# Exploring a minibinder's interface with a DUF2769 protein

The target is a DUF2769 domain-containing protein from Methanomicrobiales, possibly just one domain of it.

Target sequence: MDKFTEMREKMDKMPAEEKEQAMIKNRSMCICGECPTYSSCMKEKDELLYCLNGKSVCPAVMKGCICPTCPVTGMMGLGKAYYCARGSEQELRGK

Starting minibinder: GSDDEAKREIRRIYFAIQRLIAEEARKKGLSPDEIQERIESAREILEVLLKEDDLEEGVERFKRIYRKIAKFVKNN

Predicted complex (target, then binder):
């Protein structure tokens, strides 16, 4: 079982309050706001953590991806890119 | 010129970020192939940033990214 699957199963078993704190920590480490692909639409909506939450509701123009440098991707064992335009890690694994 | 200086700074910060990624990956026990994949995926961002019209904003953005990654690596 790879690290992403282990971490997702652990989070699925967490009480709601612990899961909320984990997501607050993940938002604090997220670097999406500094990505060249991160648009004013995304900023105005305060979107982050596309890798876990899924693609943006905003149109996304692929202008470069910094997810490989992101602490969240390292901590959660994420291996994909352009989550803001394509969907979450789990969604992309199902394709 | 100031554009040349900004490009040098962008490259310097990029390689500093790469060193942090490699350090974190070794601490977490990632394979050499996994480390190389993360490094290769990050290379595209350097090329995009060097071609941006506002290189000085690119420098500041990369500094903010570096600080966040460094804090994460220090705490783990």
């Amino acid at each position: 079982m790879d690290k992403f699957t282990e971490m997702r199963e652990k989070m699925d078993k967490m009480p709601a309050e612990e899961k909320e704190q984990a997501m607050i920590k993940n938002r604090s480490m997220c670097i999406c706001g500094e990505c060249p692909t991160y648009s004013s639409c995304m900023k105005e909506k305060d979107e982050l953590l596309y890798c876990l939450n899924g693609k943006s509701v905003c149109p996304a123009v692929m202008k470069g991806c910094i997810c490989p440098t992101c602490p969240v991707t390292g901590m959660m064992g994420l291996g994909k890119a352009y989550y803001c335009a394509r969907g979450s890690e789990q969604e992309l694994r199902g394709k | 010129g100031s554009d040349d200086e900004a490009k040098r700074e962008i490259r310097r910060i990029y390689f500093a970020i790469q060193r942090l990624i490699a350090e974190e990956a070794r601490k977490k026990g990632l394979s050499p192939d996994e480390i190389q994949e993360r490094i290769e995926s990050a290379r595209e961002i350097l090329e995009v940033l060097l071609k941006e019209d506002d290189l000085e904003e690119g420098v500041e953005r990369f500094k903010r990214i570096y600080r966040k990654i460094a804090k994460f690596v220090k705490n783990n």

The target's site combines a cysteine-rich loop around P68 and T69, nonpolar helical residues M29, P71 and M75, and acidic E34. All three binder helices touch it initially.

All structures and binding outcomes here are computed, not measured. Each trial makes substitutions in the baseline, the best binder so far.

## Trial 1: I to A at position 21, I to Q at position 69

Does this pair improve affinity?

Result: No, predicted affinity is steady, so the baseline stays. Both binder positions lose target T69, though Q69 keeps target P71. The binder shifts, and its Y14 takes up T69, perhaps compensating.

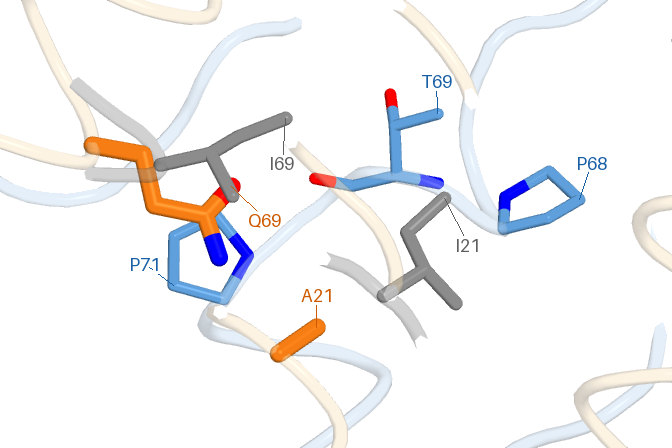
Substitutions I21A and I69Q near target P68, T69 and P71, with old side chains gray, new ones orange and target residues blue. Here and below, any dashes link polar atoms that lie close in one sampled model; the description keeps to bonds found in a majority of the models.

## Trial 2: F to L at position 72

Stronger binder, weaker binder, or no change?

Result: A far stronger binder is predicted, and it becomes the baseline. Leucine keeps target M29 and P71 but releases M75. The smaller side chain may let the binder settle differently: its Y14 now meets target T69, and its Q18 hydrogen-bonds to the target's P68 backbone.

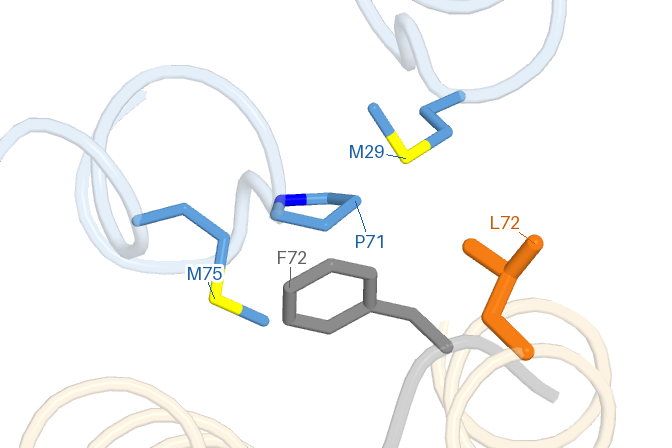
Substitution F72L near target M29, P71 and M75.

## Trial 3: I to A at position 45

Does binding get worse or better?

Result: Far worse, by prediction; the baseline stands. Isoleucine in helix 2 rests against target C65, P68 and A81, whereas alanine meets I66 and P68 in a shifted pose that costs helix 1 contacts. Isoleucine's bulk probably holds the binder in register.

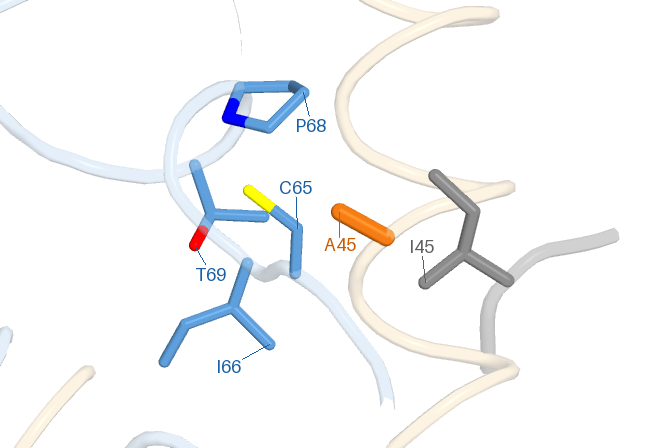
Substitution I45A near target C65, I66 and P68, with the old binder overlaid on the new pose.

## Trial 4: E to Y at position 24, L to W at position 72

Would you expect affinity to improve?

Result: No, predicted affinity drops sharply, and neither is kept. Position 24 gives up target M75 and only grazes G74. Tryptophan spreads across target M29, P71, G74 and M75, but the binder moves and helix 1 loses contacts, possibly through crowding.

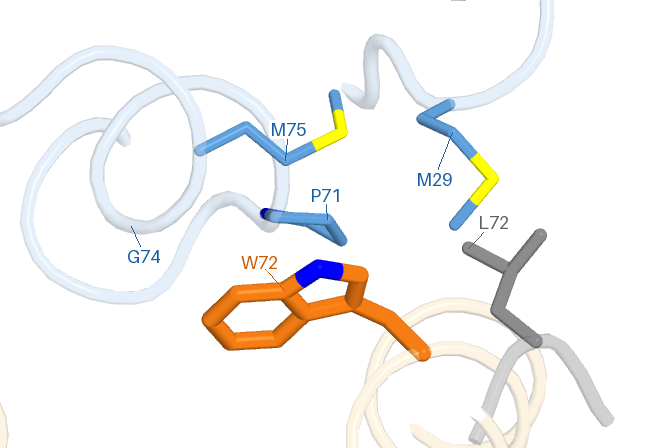
Substitution L72W near target M29, P71, G74 and M75.

## Trial 5: L to Y at position 30

Which bin fits: stronger, weaker, or unchanged?

Result: Much weaker in the prediction, so leucine stays. This binder loop residue touches target K3 and G77. Tyrosine keeps both and adds hydrogen bonds to the target backbone from M75 to G77, so the contacts do not explain the loss.

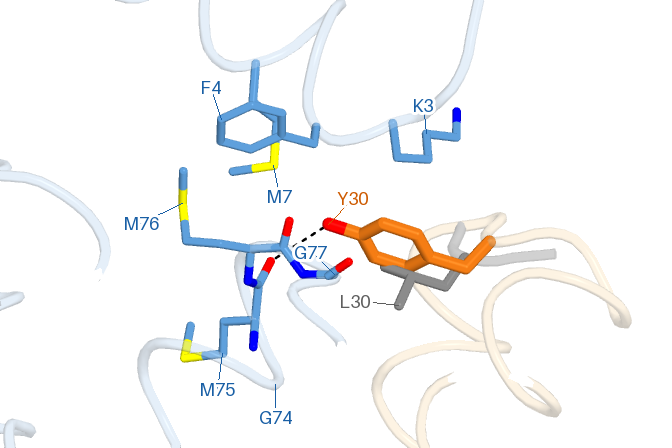
Substitution L30Y near target K3, M75, M76 and G77.

## Trial 6: E to N at position 52, D to N at position 53

Is binding better or worse with these asparagines?

Result: Better, as modelled, and both join the baseline. Position 52 remains marginal, while position 53 keeps target P36 and gains a hydrogen bond to the K63 backbone. That bond or the reduced negative charge may help; neither substitution is tested alone.

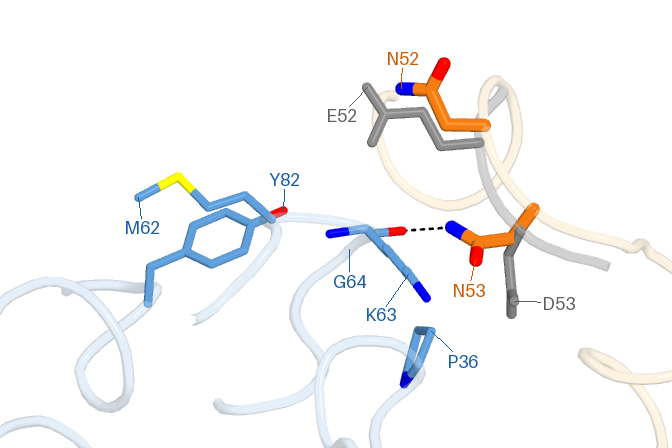
Substitutions E52N and D53N near target P36, K63 and G64.

## Trial 7: E to Y at position 24, I to V at position 69

Can you tell whether affinity improves?

Result: Yes, predicted affinity improves, and both carry forward. Glutamate touches only target M75, whereas tyrosine covers M29, P71 and M75, a nonpolar patch suited to a ring. Valine keeps target P71. Tyrosine also appears in trial 4, so its value may depend on its neighbours, and the credit belongs to the pair.

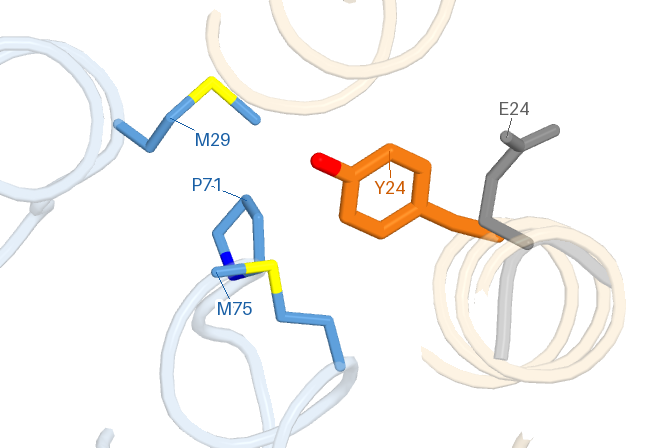
Substitution E24Y near target M29, P71 and M75.

## Trial 8: S to A at position 41, I to A at position 45

How would you sort this pair: stronger, weaker, or unchanged?

Result: Weaker, by prediction; both are discarded. Position 41 loses its hydrogen bond to the target's G79 backbone, and position 45 loses target C65 and A81. Trial 3 makes the missing isoleucine the likelier cause.

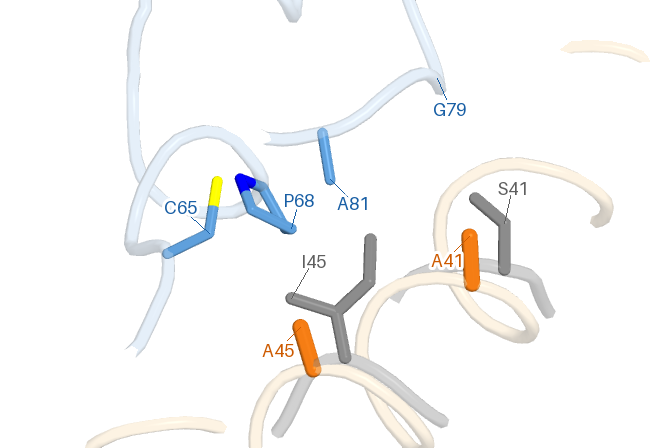
Substitutions S41A and I45A near target C65, P68, G79 and A81.

## Trial 9: K to W at position 28, L to F at position 30

Do these rings make binding worse or better?

Result: Far worse in the model; the baseline holds. Tryptophan removes a positive charge near target K25, but phenylalanine loses target M76, and binder Y24 leaves target M29 and P71. The rings may be too bulky here.

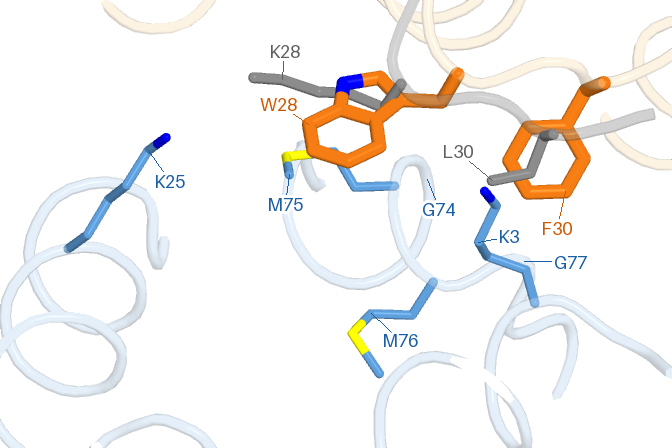
Substitutions K28W and L30F near target K3, K25, M75 and M76.

## Trial 10: V to L at position 59, L to W at position 72

Does affinity rise with this pair?

Result: No, computed affinity drops, and neither is kept. Position 59 makes no lasting target contact either way. Tryptophan adds target P71 and M75 to M29, while binder Y24 loses target M29 and P71, suggesting competition for one patch.

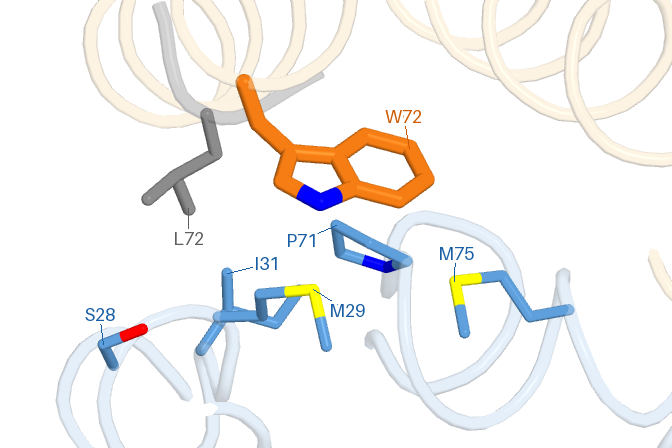
Substitution L72W near target M29, P71 and M75.

## Trial 11: S to A at position 41, K to R at position 74

Is this binder stronger, weaker, or the same?

Result: About the same, by prediction, so the baseline remains. Position 74 stays off the interface. Alanine again loses the hydrogen bond to target G79, which therefore seems dispensable.

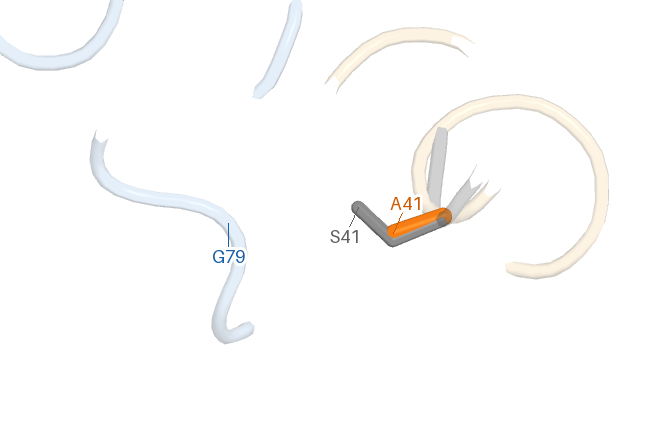
Substitution S41A near target G79.

## Trial 12: E to D at position 34

Is binding worse or better with a shorter acid?

Result: Worse, as computed; glutamate stays. Binder E34 lies against target D2 and K3 and hydrogen-bonds to the K3 backbone. Aspartate merely brushes K3, suggesting that reach matters.

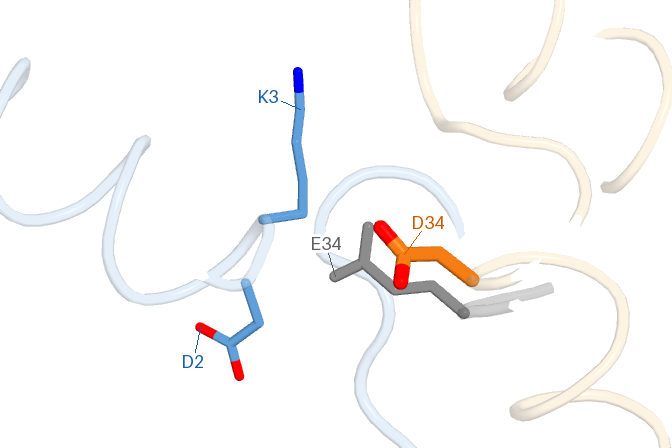
Binder substitution E34D near target D2 and K3.

## Trial 13: Q to F at position 18, R to K at position 38

Do these substitutions improve affinity?

Result: No, predicted affinity falls, and both are dropped. Arginine hydrogen-bonds to the target backbone at C67, P68, T73 and L78. Lysine, lacking its branched array of donors, only skims L78. Phenylalanine also forfeits glutamine's bond to target P68, so either loss may matter.

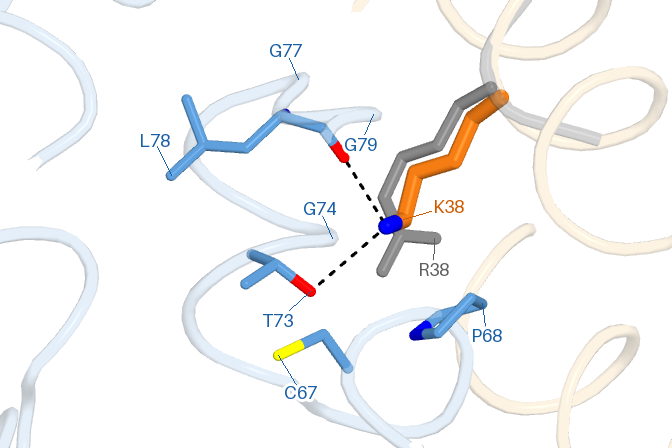
Substitution R38K near target C67, P68, T73 and L78.

## Trial 14: K to R at position 68

Stronger, weaker, or no change?

Result: Essentially no predicted change, so lysine stays. Both side chains touch target I31, and arginine's added hydrogen bond to the C30 backbone brings no evident benefit.

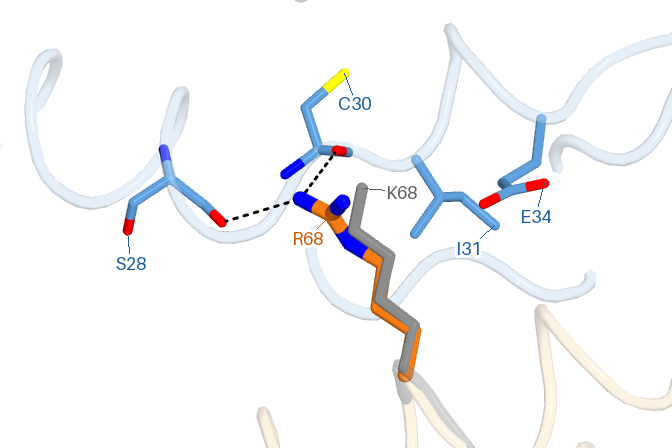
Substitution K68R near target C30 and I31.

## Trial 15: R to E at position 19

Does reversing this charge make binding worse or better?

Result: Neither, in the model, and the baseline is unchanged. Neither residue contacts the target consistently, which probably explains the tolerance.

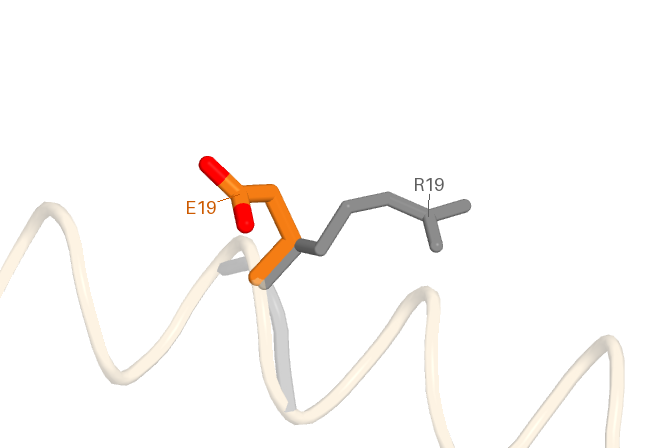
Substitution R19E, with no target residue close enough to draw.

## Trial 16: E to D at position 34, I to L at position 45

Will this pair raise affinity?

Result: No, predicted affinity drops, and neither is kept. Leucine preserves the contacts with target C65, P68 and A81, while aspartate loses the bond to target K3. Trial 12 points to aspartate, though leucine is untested alone.

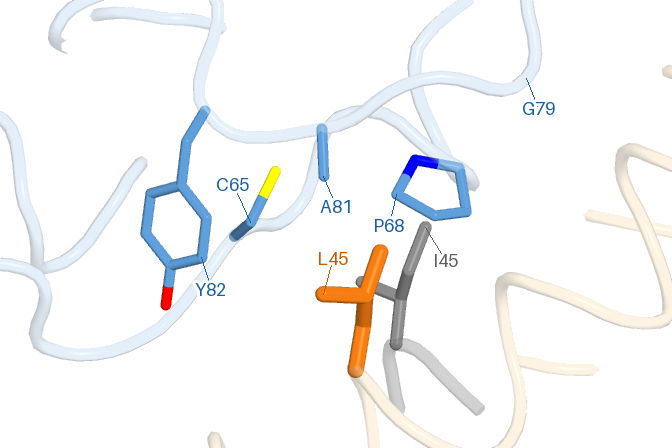
Substitution I45L near target C65, P68 and A81.

## What the target wants from a binder

The best design combines the substitutions of trials 2, 6 and 7, giving binder Y24, N52, N53, V69 and L72. It is predicted to bind far better than the start, with a confidently modelled interface.

Final sequence: GSDDEAKREIRRIYFAIQRLIAEYARKKGLSPDEIQERIESAREILEVLLKNNDLEEGVERFKRIYRKVAKLVKNN

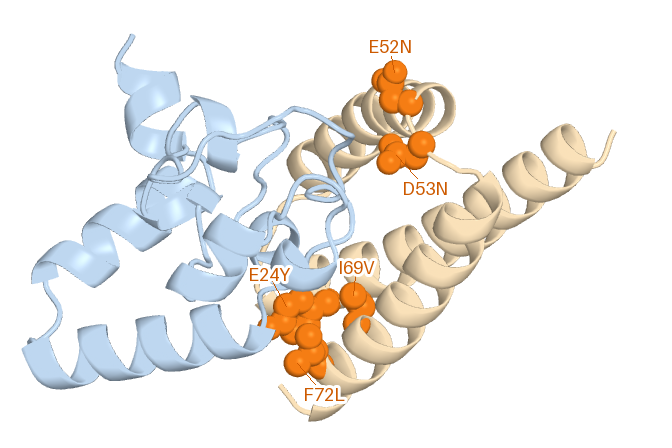
The final complex, target pale blue and binder pale orange, with side chains that differ from the start as orange spheres.

At the target's M29, P71 and M75 patch, the predictions favor nonpolar coverage without crowding: leucine at binder position 72, with Y24 and V69 together. Along the target's cysteine-rich loop, they favor a substantial aliphatic residue at binder position 45 and the backbone-binding pair Q18 and R38. Near target K3, they favor binder L30 and the reach of binder E34. Near target P36 and K63, they prefer asparagines to the acidic pair at binder positions 52 and 53.

In the binder, the predictions argue against alanine at 45, aspartate at 34, and aromatic rings at 30 or 72, although F30 and W72 appear only alongside other substitutions. Extra hydrogen bonds alone do not ensure better predicted binding.